The target is the quinol monooxygenase YgiN from Pseudomonadota.

Target sequence: MILVTGSILARADCFDEVLRSCIEHVERSRQEPGCISHDVHVDCQNPMRLFFFEQWADEAALRTHFAVEGSKAFVKSLKGRIVETSGTKIYRTEEIAR

Starting antibody Fv, with heavy (H:) and light (L:) chains each numbered sequentially: VH: QVHLVQSGAEVKEPGSSVTVSCKASGGFFFMLGFSWVRQAPGQGLEWMGGIAPFLDFTTSAQRFQGRVTFTADESTTTVYMDLSSLRSDDTAVYYCARDYGDFLAFLSRGKPSQFDSWGQGTLVTVSS VL: EIVMTQSPATLSLSSGERATLSCRASRSVGKELAWYQQKPGQAPRLLIYDASKRATGFSARFAGSGSGTEFTLTISSLQSEDSAIYYCQQHHSDSPRTFGQGTKVEIK

Modelled complex:
């Protein structure tokens, strides 16, 4: 399984637009083959910060996700609207059995 | 660890064009940003521009605008630099280099961007 | 564009001496400054990033400092393998990346 995380700090004057774009991106991504989960969260200690948490079946599913026009359009829409980003972090992961 | 392997040396006539390839291995190719830096014999380093393949985004130094084109081929994990209208003062070693971070380095104005992996270099000689 | 000026052009020292290399920017670059080491016939190698952070694989003998327009690379005890050309490079977000002209360090 592939785990993906990332955060963006949105400008206050365009936060609602950024949040709407994030939600659209997450909802579209959930319909993609191999998407286990794709979620966006507001940081409760910094409400302008949005955190992404994604799980993908394998690397091929994630590579396909990056190639989707909707994904490219979403990332390009962030230009001029974010103050900072953590960047995208990608991990190979395995759930530890209980 | 990203590894960069470049195409071999070239000898060119003035007025012609050259394409230098840079094959990347390791990491997610889509996530990578690449820059091109050249070095004339006995001279320092000169940044030419770069590409973020995921974003279909390129940038070039003002000096090379209109003469340089950067492209990428995901299926071969290769980036290309095409330099046209070659002159004798284009004789140099051409390096590809990985920008630190991921494709967001081309979007973020506050993100540091240094070159943490370099290709071996490609000598391009433009005969006089 | 931001002009980077390095001094001296050549630094010739004995083994074990302290080398001090200077880099000046034509306008403030904050801490967005890197240093590279280049040996003859080789590609440049990242040495220092964010003005003072040492890249993996370099000895603690290498130290970077400075901010704004004035930056320094120090090699505390010069060894024969440190003979190279050292370049500073700014990557300030408002400007194309530019390099200094280099400082050649020689062991006599």
């Amino acid at each position: 399984m592939i785990l993906v995380t990332g955060s963006i700090l949105a400008r206050a004057d365009c936060f609602d637009e950024v949040l709407r774009s994030c939600i659209e991106h997450v909802e579209r991504s959930r319909q993609e083959p191999g998407c286990i989960s794709h979620d966006v969260h507001v940081d409760c200690q910094n409400p302008m910060r949005l955190f992404f948490f994604e799980q993908w079946a394998d690397e091929a599913a994630l590579r396909t996700h990056f190639a989707v026009e909707g994904s490219k359009a979403f990332v390009k829409s962030l230009k001029g609207r974010i103050v900072e980003t953590s960047g995208t972090k990608i991990y190979r992961t395995e759930e530890i059995a209980r | 660890q990203v590894h960069l392997v470049q195409s071999g040396a070239e000898v060119k006539e003035p007025g012609s064009s050259v394409t230098v390839s840079c094959k990347a291995s390791g990491g997610f190719f889509f996530m990578l940003g690449f820059s091109w830096v050249r070095q004339a014999p006995g001279q320092g380093l000169e940044w030419m521009g770069g590409i973020a393949p995921f974003l279909d985004f390129t940038t070039s130094a003002q000096r090379f605008q209109g003469r340089v084109t950067f492209t990428a081929d995901e299926s071969t994990t290769t980036v290309y630099m095409d330099l046209s209208s070659l002159r004798s003062d284009d004789t140099a070693v051409y390096y590809c280099a990985r920008d630190y971070g991921d494709f967001l380095a081309f979007l973020s104005r506050g993100k540091p961007s240094q070159f943490d992996s370099w290709g071996q270099g490609t000598l391009v000689t433009v005969s006089s | 564009e931001i002009v980077m000026t390095q001094s001296p052009a050549t630094l010739s020292l004995s083994s074990g001496e302290r080398a001090t290399l200077s880099c000046r920017a034509s306008r403030s670059v904050g801490k967005e400054l890197a240093w590279y080491q280049q040996k003859p016939g080789q590609a440049p190698r990242l040495l220092i990033y964010d003005a003072s952070k040492r890249a993996t694989g370099f000895s603690a003998r290498f130290a970077g400092s400075g901010s704004g327009t004035e930056f320094t690379l120090t090699i505390s005890s010069l060894q024969s393998e440190d003979s190279a050309i050292y370049y500073c490079q700014q990557h300030h977000s408002d400007s194309p990346r530019t390099f200094g002209q280099g400082t050649k360090v020689e062991i006599k």

Every structure and outcome here is a computed prediction, not a measurement.

Does swapping H:aspartate 56 to glutamine, H:aspartate 102 to methionine and H:phenylalanine 103 to tyrosine leave the target bound more firmly?

No, far less firmly in the prediction, so the start remains the parent sequence, the best design so far. In it, H:Asp56 grazes target Lys76, H:Phe103 rests on Val75, and H:Asp102 lies against Gly87 and hydrogen-bonds to the Thr88 backbone. The variant cannot be placed reliably. Losing that bond may matter, but no single swap can be blamed.

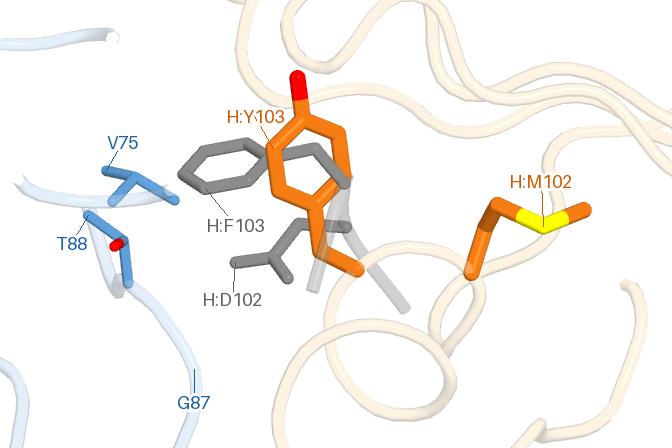
H:Phenylalanine 103 to tyrosine and H:aspartate 102 to methionine near target Val75, Gly87 and Thr88, with old side chains gray, new ones orange and target residues blue. Throughout, dashed lines are the polar contacts of just the one model drawn; the text counts only contacts that most of the models share.

What does H:phenylalanine 54 to methionine do to the interaction with the target?

Nothing notable; the predicted interaction holds, and the parent sequence stays. This CDR-H2 position keeps target Lys72 and Val75 but loses Phe66, while H:Leu107 shifts from Val75 to Leu78. A flexible hydrophobic side chain seems an adequate substitute for the ring.

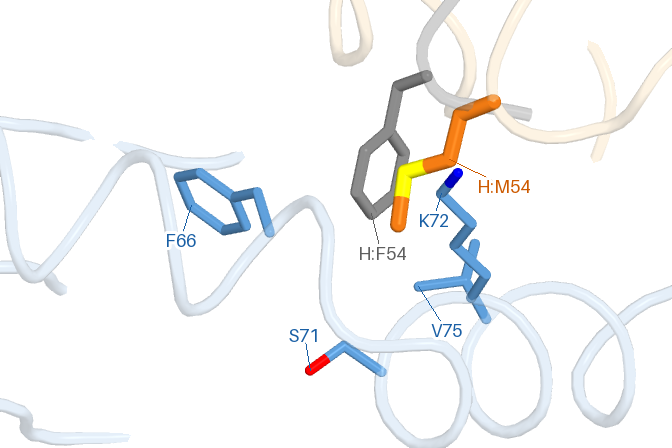
H:Phenylalanine 54 to methionine beside target Phe66, Ser71, Lys72 and Val75.

Is binding impaired by H:leucine 55 to isoleucine?

No, it is predicted to be preserved, though the swap is not kept. Either CDR-H2 side chain only skims target Val75 and Lys76, so moving the branch point probably has little packing to disturb.

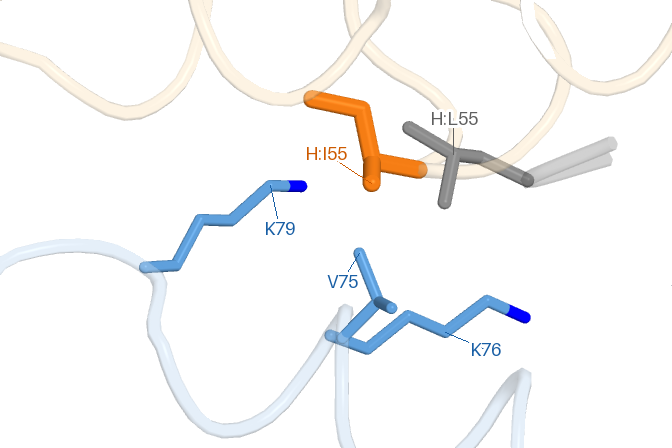
H:Leucine 55 to isoleucine near target Val75, Lys76 and Lys79.

True or false: compared with the parent sequence, H:phenylalanine 30 to aspartate changes binding very little?

True, as modelled, and the parent sequence stands. Both residues sit in CDR-H1 at the fringe of target Arg63, Phe66 and Ala67. Such light contact may explain why even replacing a ring with a charge is tolerated.

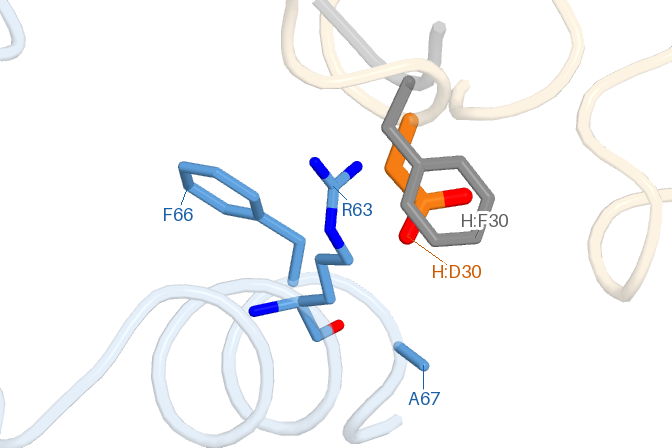
H:Phenylalanine 30 to aspartate near target Arg63, Phe66 and Ala67.

How does H:glycine 27 to aspartate affect recognition of the target?

Predicted recognition looks essentially the same, so glycine stays. This CDR-H1 glycine just brushes target Arg63. Aspartate forms a salt bridge with target Arg92 but also approaches the negative Glu59, and the attraction and repulsion plausibly cancel.

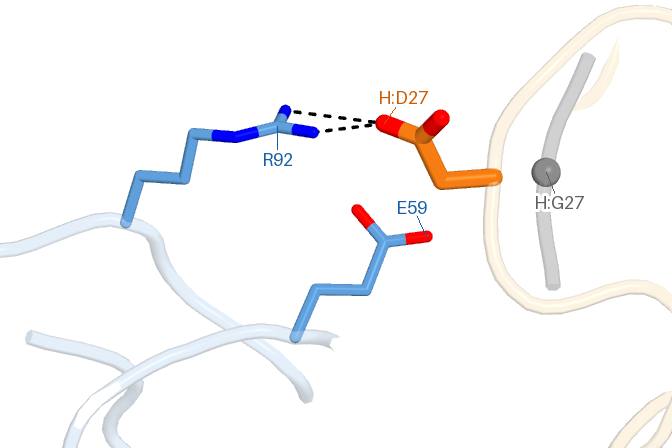
H:Glycine 27 to aspartate with target Glu59 and Arg92.

Is binding preserved with H:phenylalanine 28 to arginine, H:aspartate 56 to serine and H:phenylalanine 103 to leucine?

No, predicted binding is greatly reduced, and the swaps are dropped. In the parent sequence, H:Phe28 of CDR-H1 nestles among target Glu59, Leu62, Arg63 and Ile90, H:Asp56 skirts Lys76, and H:Phe103 meets Val75. Arginine may suit the partly hydrophobic site of H:Phe28 poorly, but the variant has no trustworthy placement and this trial does not separate the swaps.

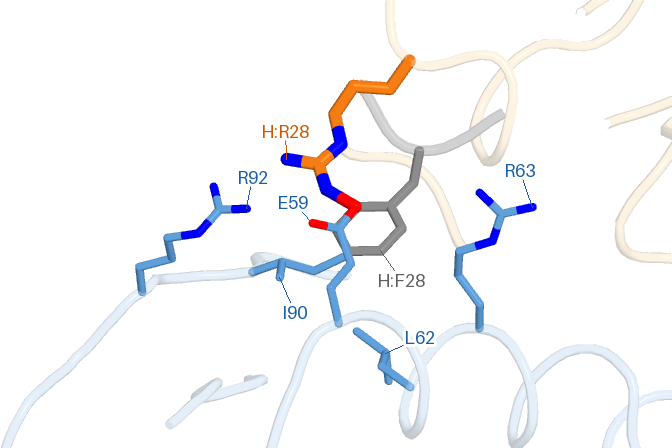
H:Phenylalanine 28 to arginine near target Glu59, Leu62, Arg63, Ile90 and Arg92.

Is the target held more firmly after H:methionine 31 to leucine, H:phenylalanine 57 to glutamate and H:alanine 105 to histidine?

Yes, far more firmly by prediction, and all three swaps enter the parent sequence. Positions H:57 and H:105 previously have no stable contact. Now H:Glu57 in CDR-H2 lies against target Lys79 and forms a salt bridge with it, and H:His105 in CDR-H3 meets Thr85. H:Leu31 in CDR-H1 keeps target Phe66 but gives up Thr88 and Ile90, while H:Leu107 gains Leu78. Charge pairing and added packing probably outweigh the losses, though the credit belongs to the set.

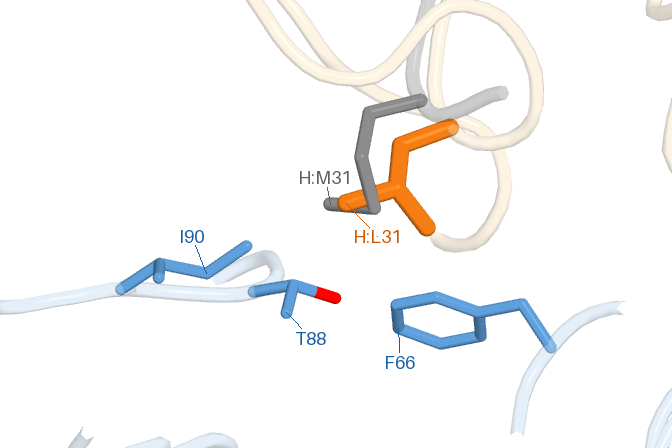
H:Methionine 31 to leucine near target Phe66, Thr88 and Ile90.

What does H:glutamine 114 to serine do to the interaction?

It loosens the predicted interaction, so glutamine is retained. Neither residue at this CDR-H3 position touches the target consistently, and the contacts do not explain the loss.

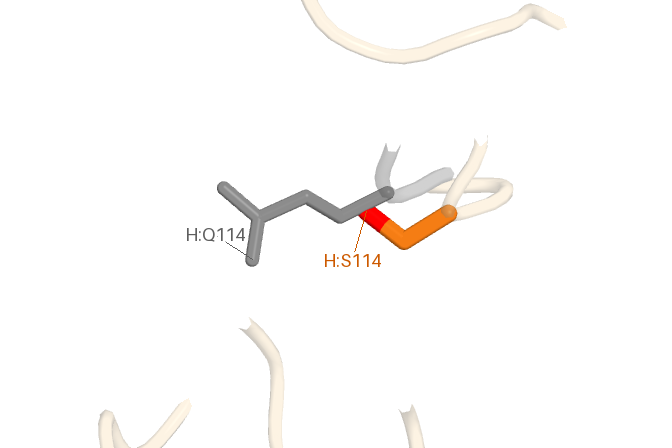
H:Glutamine 114 to serine, with no target residue close enough to draw.

Is binding impaired by H:phenylalanine 30 to asparagine, H:phenylalanine 54 to tyrosine and H:leucine 104 to arginine?

Yes, predicted binding is severely impaired, and none is kept. H:Asn30 meets target Phe66 where phenylalanine only grazes Arg63. H:Tyr54 keeps target Lys72 and Val75 but trades packing against Phe66 for a hydrogen bond to its backbone. In CDR-H3, H:Arg104 loses leucine's hold on target Thr85 and Gly87, and H:Asp102 loses its bonds to Thr88. H:Glu57 also stops packing against target Lys79. Disruption of CDR-H3 is a plausible cause, although no swap is isolated.

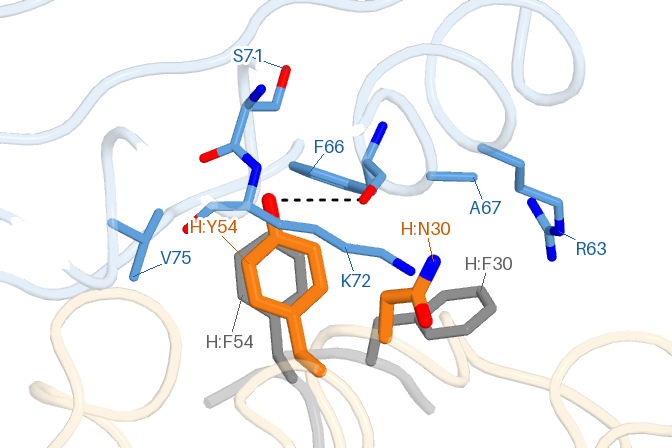
H:Phenylalanine 54 to tyrosine and H:phenylalanine 30 to asparagine near target Arg63, Phe66, Lys72 and Val75.

True or false: H:glutamate 57 to arginine, H:leucine 107 to glutamine and H:serine 108 to aspartate together change binding very little?

False; modelled binding deteriorates sharply, and the parent sequence stays. H:Arg57 replaces the salt bridge to target Lys79 with a like charge nearby. In CDR-H3, H:Gln107 keeps target Lys79 and bonds to the Lys76 backbone but loses Leu78. H:Asp108 gives up serine's hydrogen bonds to the target backbone at Ile82 and Val83, leaving only glancing contact. Repulsion, poorer hydrophobic packing and lost bonds could each contribute.

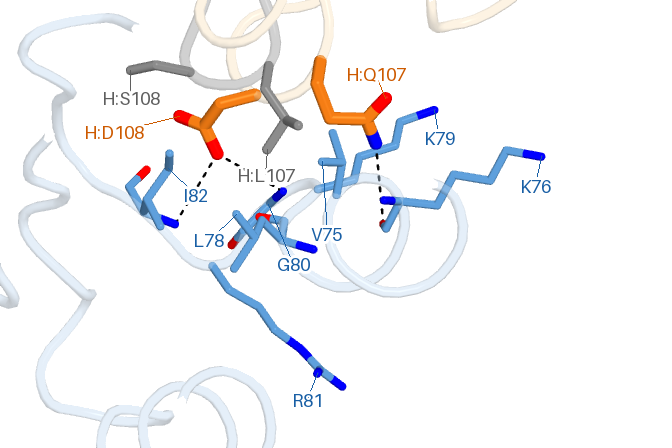
H:Leucine 107 to glutamine and H:serine 108 to aspartate near target Lys76, Leu78, Lys79 and Ile82.

How is recognition affected by H:phenylalanine 103 to tryptophan, H:leucine 104 to histidine and H:leucine 107 to methionine?

Predicted recognition suffers badly, and these CDR-H3 swaps are discarded. H:Trp103 loses target Val75, H:His104 loses Thr85 and Gly87, and H:Met107 sits on Val75 instead of Leu78 and Lys79. Even the unchanged H:Asp102 lets go of target Gly87 and Thr88, suggesting that the loop as a whole no longer fits.

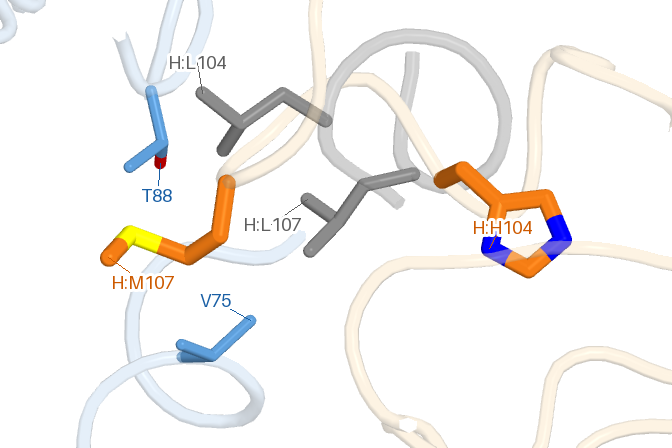
H:Leucine 107 to methionine and H:leucine 104 to histidine near target Val75 and Thr88, with the old binder laid onto the new pose.

Is binding preserved in the L:histidine 91 to tyrosine variant?

No, it is predicted to be reduced, so histidine stays. Neither CDR-L3 residue has a lasting target contact. Elsewhere, H:Leu104 gains target Ile8 and H:Ser108 gains Glu84, while H:Phe54 loses packing against Phe66 and H:Glu57 against Lys79. The effect seems indirect, perhaps through the positioning of the heavy-chain loops.

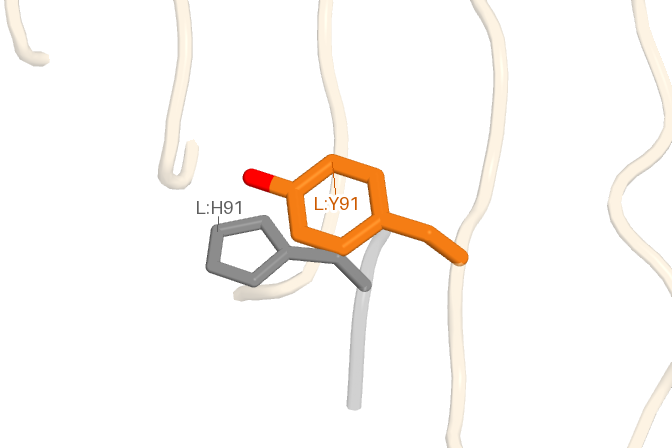
L:Histidine 91 to tyrosine, with no target residue near enough to show.

Do H:glutamate 57 to methionine, H:aspartate 102 to glutamate and H:serine 108 to arginine leave the target bound more firmly?

No, much less firmly as computed, and the parent sequence is unchanged. H:Met57 scarcely reaches target Lys79 and cannot form the salt bridge. H:Glu102 preserves the bonds to target Thr88, but H:Arg108 exchanges bonds to the Ile82 and Val83 backbone for contact with Glu84. H:Phe54 also loses target Phe66. The lost polar contacts are reasonable suspects, though each swap's share is unknown.

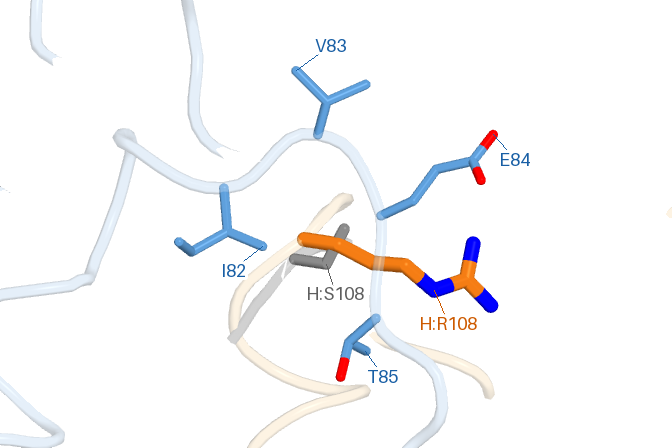
H:Serine 108 to arginine beside target Ile82, Val83, Glu84 and Thr85.

What does H:leucine 107 to phenylalanine do to the interaction?

It greatly loosens the predicted interaction, so leucine remains. The ring keeps target Lys79 but meets Val75 in place of Leu78. H:Leu55 gains target Lys76 and H:Arg109 makes a backbone-to-backbone hydrogen bond with Val83, yet these do not compensate. Both side chains are hydrophobic, so the site probably suits leucine's shape better than a bulky, flat ring.

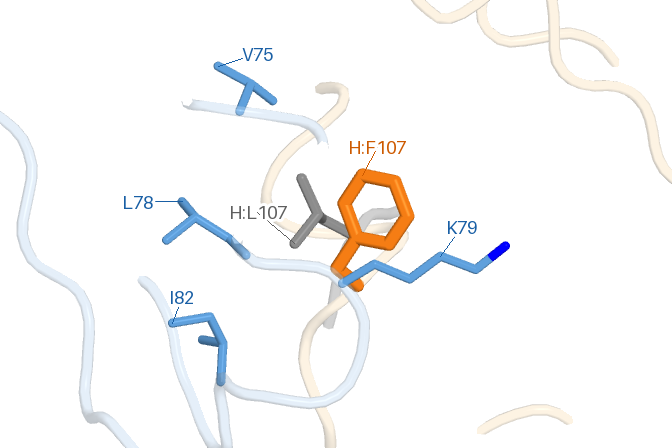
H:Leucine 107 to phenylalanine among target Val75, Leu78, Lys79 and Ile82.

Is binding impaired by H:glycine 27 to phenylalanine?

Not at all; predicted binding is enhanced, and the swap joins the parent sequence. Where glycine hardly reaches target Arg63, H:Phe27 lies against Glu59, Ala60 and Arg63, and its backbone hydrogen-bonds to Arg63. H:Phe103 gains target Phe66, although H:Glu57 loses packing against Lys79 and H:Asp102 loses a bond to Thr88. The ring likely helps by covering more surface without the repulsion that aspartate meets here.

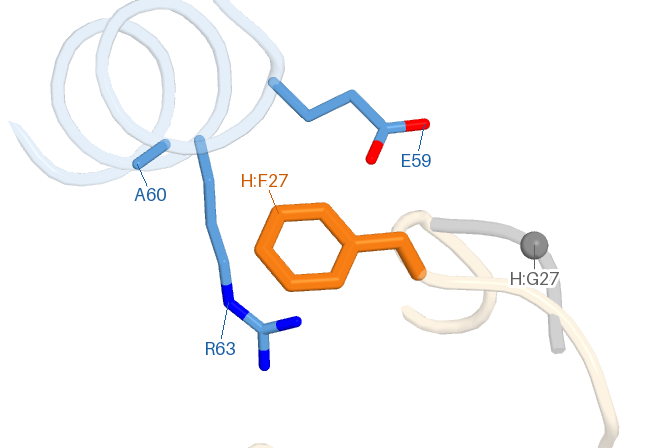
H:Glycine 27 to phenylalanine beside target Glu59, Ala60 and Arg63.

True or false: H:phenylalanine 30 to leucine, H:phenylalanine 54 to methionine and H:serine 108 to valine together change binding very little?

False; predicted binding improves, and all three are carried forward. H:Leu30 covers target Phe66 and Ala67 instead of Arg63 and Phe66, and H:Met54 adds Ser71 to the ring's contacts. Where serine now rests only on target Ile82, H:Val108 spans Ile82 through Thr85. H:Leu31 and H:Leu55 gain packing, while H:Phe27 loses target Glu59, Ala60 and its bond to Arg63. Valine's broader contact may help, since methionine alone is neutral in an earlier trial, but its role is not isolated.

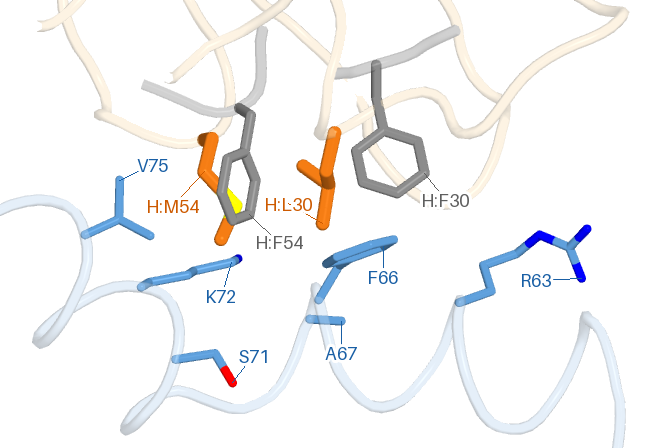
H:Phenylalanine 54 to methionine and H:phenylalanine 30 to leucine near target Phe66, Ala67, Ser71, Lys72 and Val75.

How does L:histidine 91 to tyrosine affect recognition in this parent sequence?

Predicted recognition looks essentially the same, and the swap is not adopted. Again neither residue engages the target steadily. H:Phe103 gains target Phe66, while H:Leu55 loses Lys76 and H:Asp102 loses a bond to Thr88. The contrast with the earlier trial suggests that this swap's effect depends on the surrounding sequence.

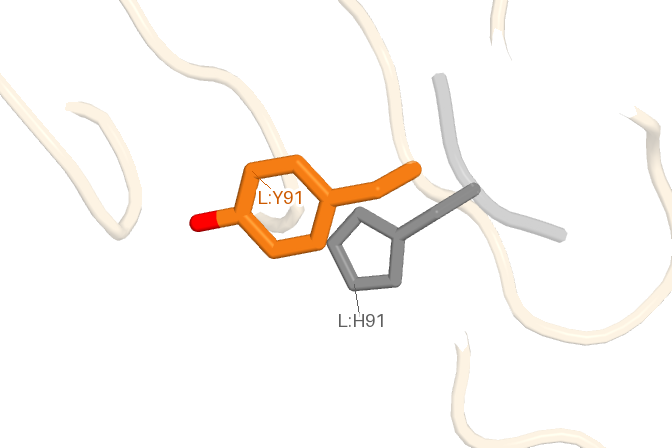
L:Histidine 91 to tyrosine, with no target residue within drawing range.

Which design comes out best?

It carries H:Phe27, H:Leu30, H:Leu31, H:Met54, H:Glu57, H:His105 and H:Val108. Its interface is modelled with confidence, and its predicted binding is far better than the start's.

Final sequence: VH: QVHLVQSGAEVKEPGSSVTVSCKASGFFFLLLGFSWVRQAPGQGLEWMGGIAPMLDETTSAQRFQGRVTFTADESTTTVYMDLSSLRSDDTAVYYCARDYGDFLHFLVRGKPSQFDSWGQGTLVTVSS VL: EIVMTQSPATLSLSSGERATLSCRASRSVGKELAWYQQKPGQAPRLLIYDASKRATGFSARFAGSGSGTEFTLTISSLQSEDSAIYYCQQHHSDSPRTFGQGTKVEIK

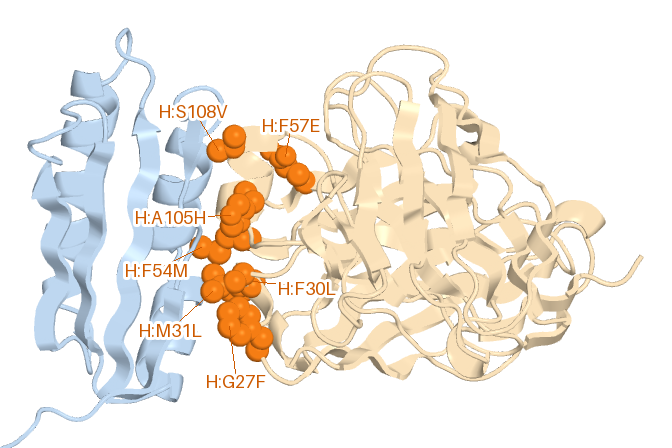
The whole final complex, with the target pale blue, the binder pale orange and side chains that differ from the start as orange spheres.

What does this target want from a binder?

The predictions favor hydrophobic heavy-chain side chains along the target's helical surface. An aromatic H:Phe28 sits by Leu62, Phe66 and Ile90, H:Leu30 and H:Leu31 cover Phe66, and H:Met54, H:Leu55 and H:Phe103 gather around Val75. A ring at H:27 helps, and either methionine or phenylalanine serves at H:54. Acidic residues complement the target's lysines: H:Glu57 pairs with Lys79, H:Asp56 with Lys76 and framework H:Glu74 with Lys72.

In CDR-H3, they favor a hydrogen-bond acceptor at H:102 for target Thr88, H:Leu104 and H:His105 against Thr85, leucine at H:107 by Leu78, and a compact valine at H:108 along Ile82 to Thr85.

Single swaps argue against phenylalanine at H:107 and serine at H:114, and show no benefit from tyrosine at L:91. Combined swaps suggest, less certainly, avoiding arginine at H:28, loss of the acid at H:57, charged residues at H:108, and replacement of H:Phe103 or H:Leu104.